# Fitting a minibinder to the copper chaperone PCu(A)C

Let us begin with a methionine. It sat on a strand of our target, the copper chaperone PCu(A)C from Gammaproteobacteria, and two helices of an 82-residue minibinder met around it. Nothing here was made or tested in a laboratory: the structures and binding effects are all predictions.

Target: MCKVLLCTPDALECKAALCTRKLLMKIYFWKEFAAVIMLLAPLACFGESNIRVDDPWVREAPPIVKVLAAYMIIENPTSEMRILIGATATSSFNSVEIHKTVIKDGMMQMRHQPQLIIPPKSQVVLKPGSYHLMLMGSKKSLIAGDKVDLTLKFANGEEISIVAPVRKSK

Starting binder: QESEEERLVKEFTEKFAEIFEREEEEGMPAFFEKANKAVKEMKKKGVSKEALKEIKKILEEKWPEDEAFQILKKSFKNLLKQ

That methionine was target M108, part of a stretch from T101 to M110 that faced binder helices 2 and 4. Each candidate carried one swap in the template, the best design up to that point, and was compared with it.

## N36H

We start on helix 2, where binder N36 lay against target M107 and M108 and hydrogen-bonded to the M108 backbone. With histidine there, computed binding went down sharply. The complex could no longer be modelled with confidence. A backbone hydrogen bond demands a precise reach and angle, which the ring probably could not reproduce.

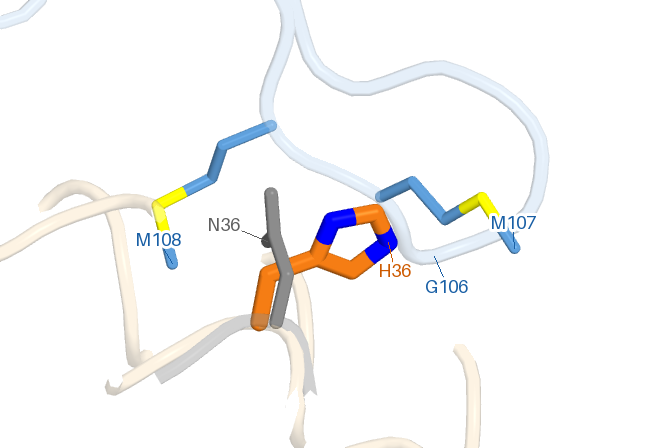
N36H beside target G106, M107 and M108, with the old side chain in gray, the new one in orange and target residues in blue. Throughout, dashed lines are the polar contacts of just the one model drawn; some don't hold up in repeat predictions, and the text doesn't count them.

## A35I

Next door, binder A35 only grazed target M108. The isoleucine candidate underperformed in silico. I35 did pack against M108, and binder E67 reached target S169 and K170, but binder F31 lost M108 and E67 lost target P128. The branched side chain may have crowded out existing packing.

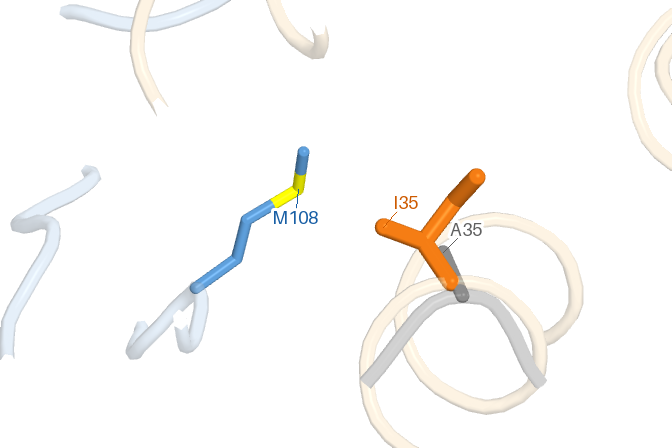
A35I next to target M108.

## E65V

In the loop before helix 4, binder E65 brushed target K170. Valine was predicted to weaken binding. It made no lasting target contact, although binder D66 now touched K170. Losing a negative charge near that lysine may have been the cost.

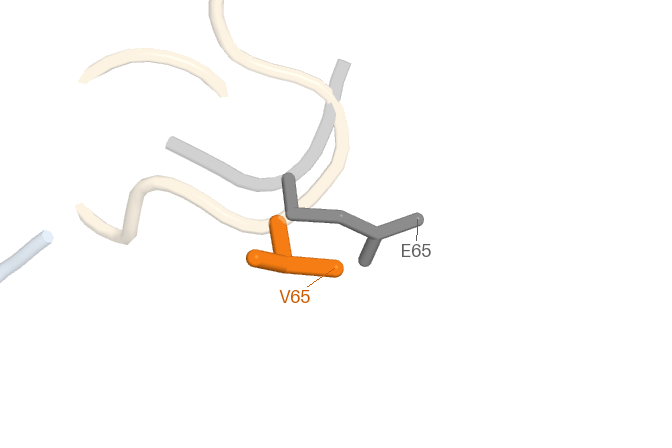
E65V, with no target residue close enough to be drawn.

## L72D

On helix 4, binder L72 made only glancing contact with target M108. Aspartate was predicted to impair binding severely. No reliable pose emerged, plausibly because a carboxylate is costly to bury among nonpolar side chains and is poor at supporting a helix.

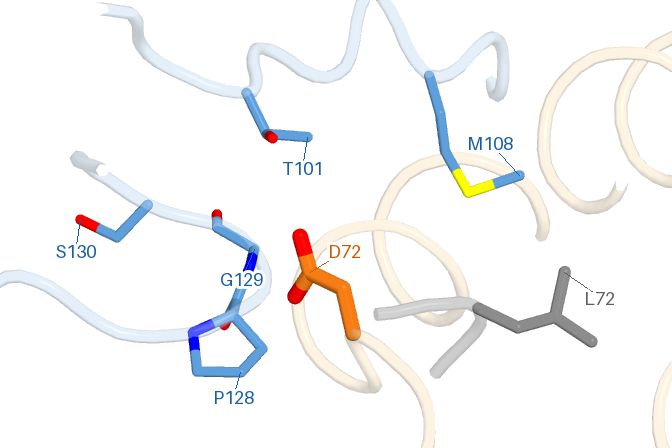
L72D laid onto the template's pose, with target T101, M108, P128, G129 and S130.

## I71M

Its neighbor, binder I71, rested on target M108, P128 and G129. Methionine left computed binding about level, so the template stayed. M71 kept P128 and G129 but not M108; elsewhere, binder F32 lost target T101 while binder E67 gained a salt bridge to target R167. These changes may have offset each other.

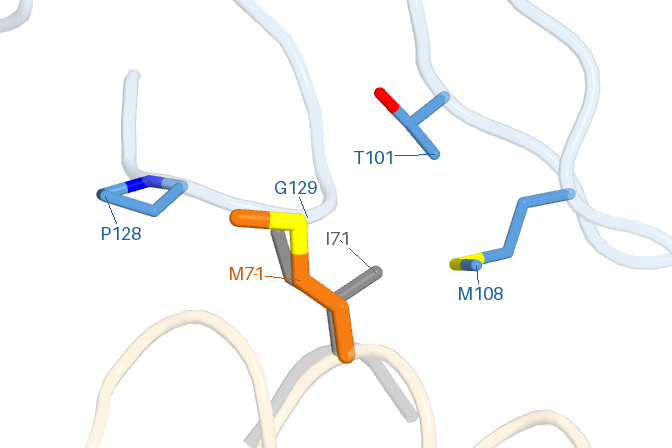
I71M among target T101, M108, P128 and G129.

## E25F

Over on helix 1, binder E25 skimmed target P62. With phenylalanine, the candidate performed about the same in silico. The ring also just skimmed P62, and binder M28 lost contact with target R59. Aromatic rings can stack on proline, but this position seemed too peripheral to benefit.

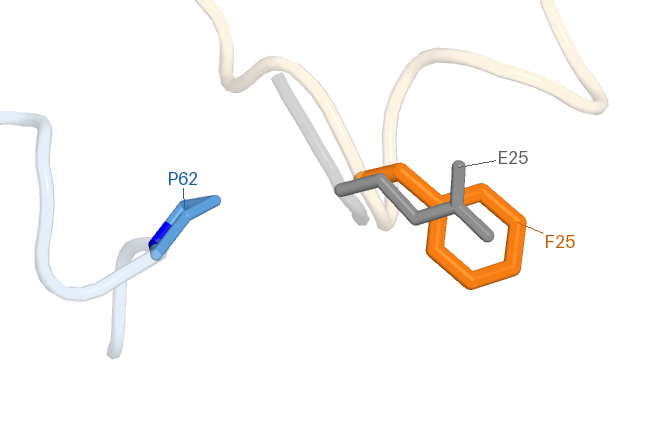
E25F near target P62.

## N36M

Back to binder N36, with its packing on target M107 and M108 and its hydrogen bond to the M108 backbone. The methionine candidate was expected to be a much weaker binder. Its placement on the target was uncertain. Methionine is flexible and suits nonpolar neighbors, but its side chain cannot stand in for a hydrogen-bonding amide, which likely mattered more.

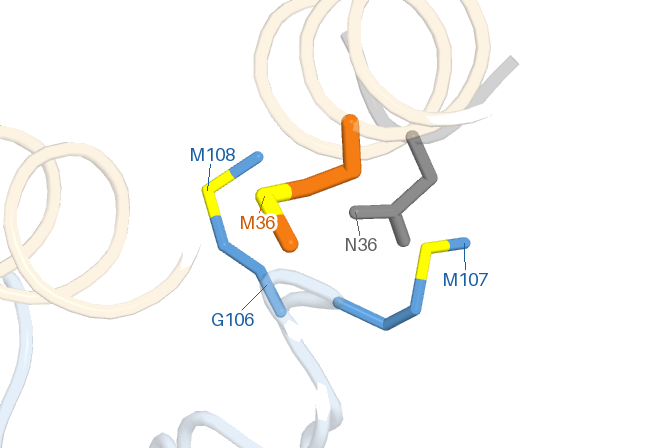
N36M laid onto the template's pose, with target G106, M107 and M108.

## E67R

Now consider charge. Binder E67, on helix 4, formed a salt bridge with target R59 and packed against target P128. Reversing the charge sent computed binding far down. R67 touched target R59, P128 and S169, and binder F32 picked up target Q109, while binder M28 lost R59. Contacts were still plentiful, but two positive charges now sat together, and repulsion in place of attraction is the likely explanation.

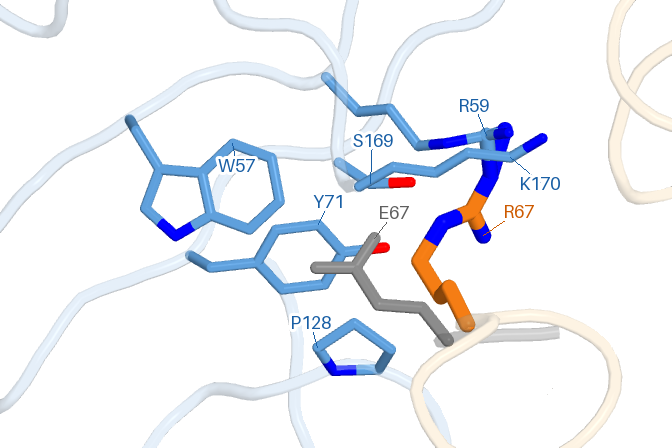
E67R among target W57, R59, Y71, P128, S169 and K170.

## A35S

We return to binder A35, at the fringe of target M108. Serine was predicted to strengthen binding, and this candidate became the template. S35 packed against M108, and so did binder L72. Set beside isoleucine, this suggests room for a small addition but not a bulky one. No hydrogen bond from the hydroxyl to the target appeared.

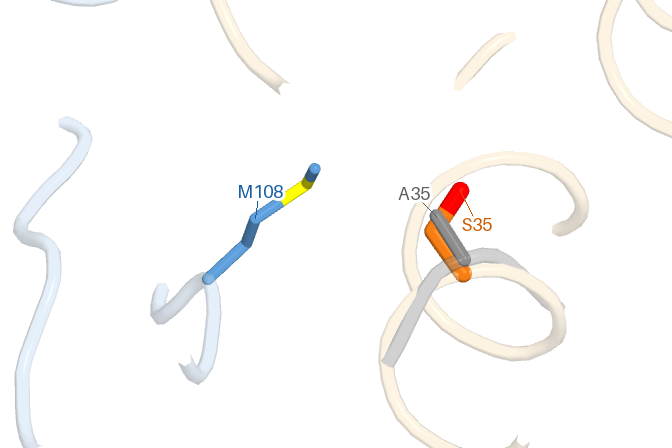
A35S next to target M108.

## K40P

Further along helix 2, binder K40 leaned on target M107. Proline underperformed the new template in silico. P40 still touched M107, and binder E23 gained a salt bridge to target K170, but binder E67 lost a backbone hydrogen bond with K170 and binder K74 lost target I103. Proline lacks the backbone NH that a helix relies on, so a distortion may have spread across the interface.

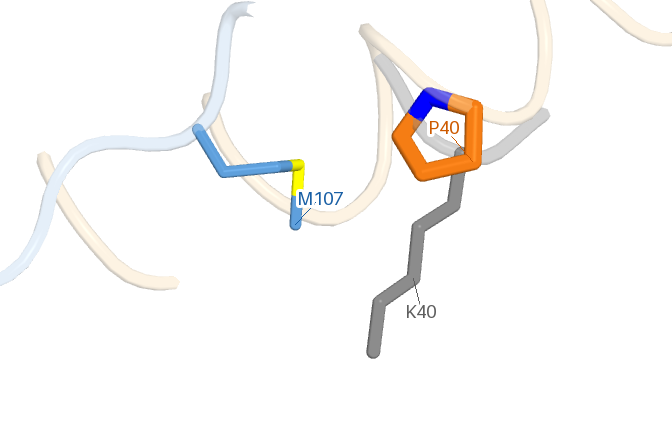
K40P against target M107.

## N36F

Here binder N36, nestled against target M107 and M108 and bonded to the latter's backbone, became phenylalanine. Computed binding fell steeply. As with histidine and methionine, there was no trustworthy pose. All three are larger than asparagine and lack its amide, so crowding, a lost hydrogen bond or both could be responsible.

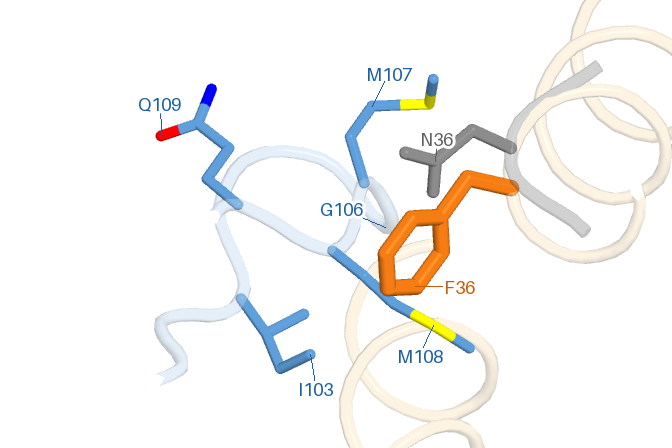
N36F laid onto the template's pose, with target I103, G106, M107, M108 and Q109.

## D66S

In the loop, binder D66 lightly touched target K170. The serine candidate outperformed the template in silico and replaced it, carrying A35S along. S66 touched K170 just as lightly, while binder S35 and L72 lost their packing on target M108 and binder E67 lost target S169. The contacts do not explain this gain.

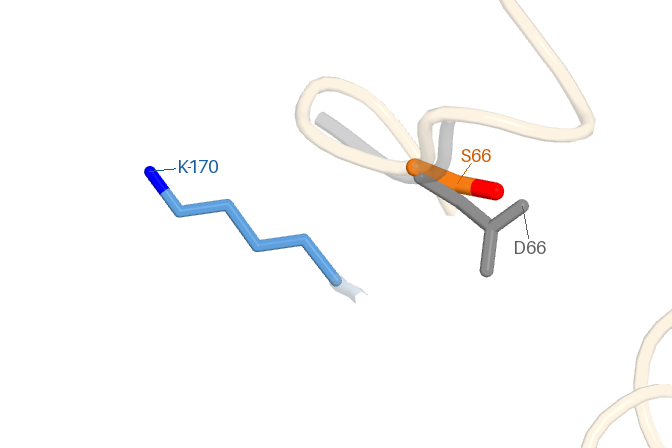
D66S near target K170.

## F20L

Binder F20, on helix 1, had no persistent contact with the target. Leucine was predicted to improve binding, and it joined A35S and D66S in the template. L20 did not engage the target either, yet binder S35 and L72 regained target M108, while binder S75 lost target I103. Perhaps the smaller side chain let the helices settle differently.

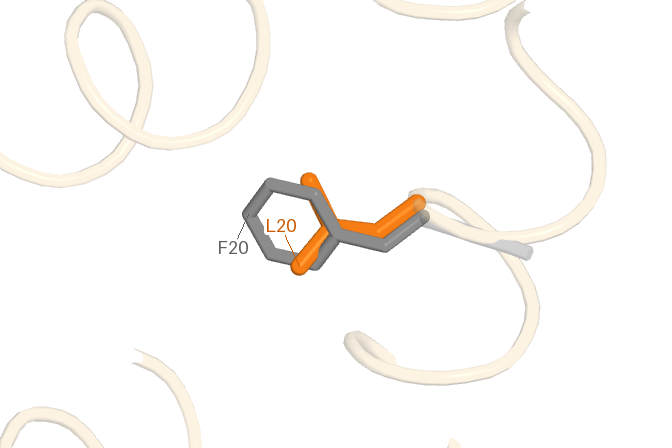
F20L, with no target residue near enough to be drawn.

## K74L

On helix 4, binder K74 packed against target I103 and hydrogen-bonded to the backbone of target G129. Leucine made little difference to computed binding and was not kept. L74 packed on both residues without the hydrogen bond, and binder S75 lost its packing on target G106. Nonpolar contact may have compensated for the missing bond.

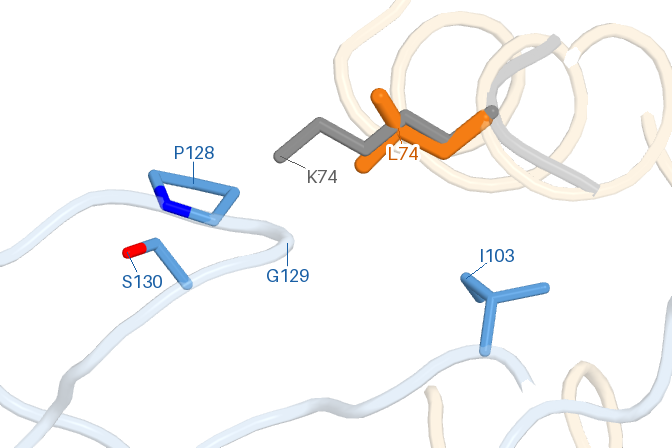
K74L among target I103, P128, G129 and S130.

## E25N

Binder E25, at the edge of target P62, was also swapped for asparagine. Predicted binding was essentially unchanged, and the template stood. N25 remained at that edge. With acidic, aromatic and amide side chains faring alike, this position probably contributed little.

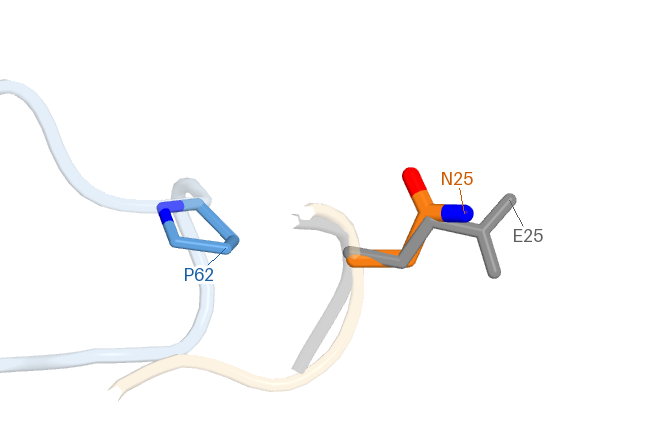
E25N near target P62.

## F20L+A35S+D66S

The best design overall combined these three swaps. It was expected to be a much stronger binder than the starting design, and its interface was modelled with confidence.

Final binder: QESEEERLVKEFTEKFAEILEREEEEGMPAFFEKSNKAVKEMKKKGVSKEALKEIKKILEEKWPESEAFQILKKSFKNLLKQ

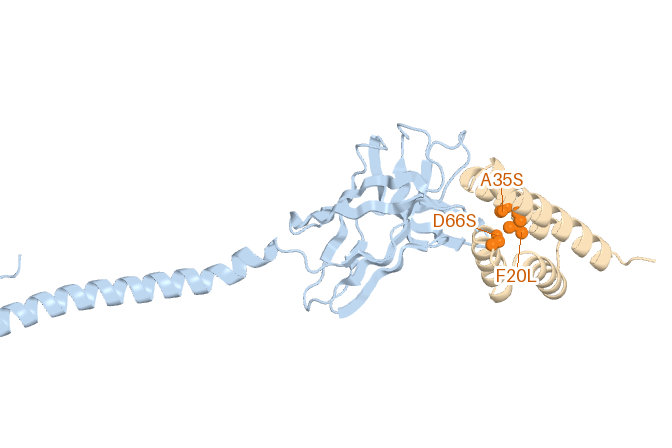
The whole final complex, with the target in pale blue, the binder in pale orange and the side chains that differ from the start as orange spheres.

So what does this target want? The predictions favor a snug, mostly nonpolar cradle for target M108, built from binder F31, F32, S35, I71 and L72. They favor a small side chain at 35, leucine over aspartate at 72, and either isoleucine or methionine at 71.

They also favor two polar anchors: asparagine at binder position 36 for the M108 backbone, and glutamate at 67 facing target R59, which binder E23 paired with too. Binder K43, S75, N78 and Q82 hydrogen-bonded around target D105 and G106, though none was varied. At the margins, binder position 25 was tolerant, 74 accepted leucine, and serine at 66 and leucine at 20 were preferred for reasons that remain uncertain.

Finally, the predictions argue against bulk at binder positions 35 and 36, a positive charge facing target R59, an acid beside target M108, valine in place of binder E65, and proline at position 40 in helix 2.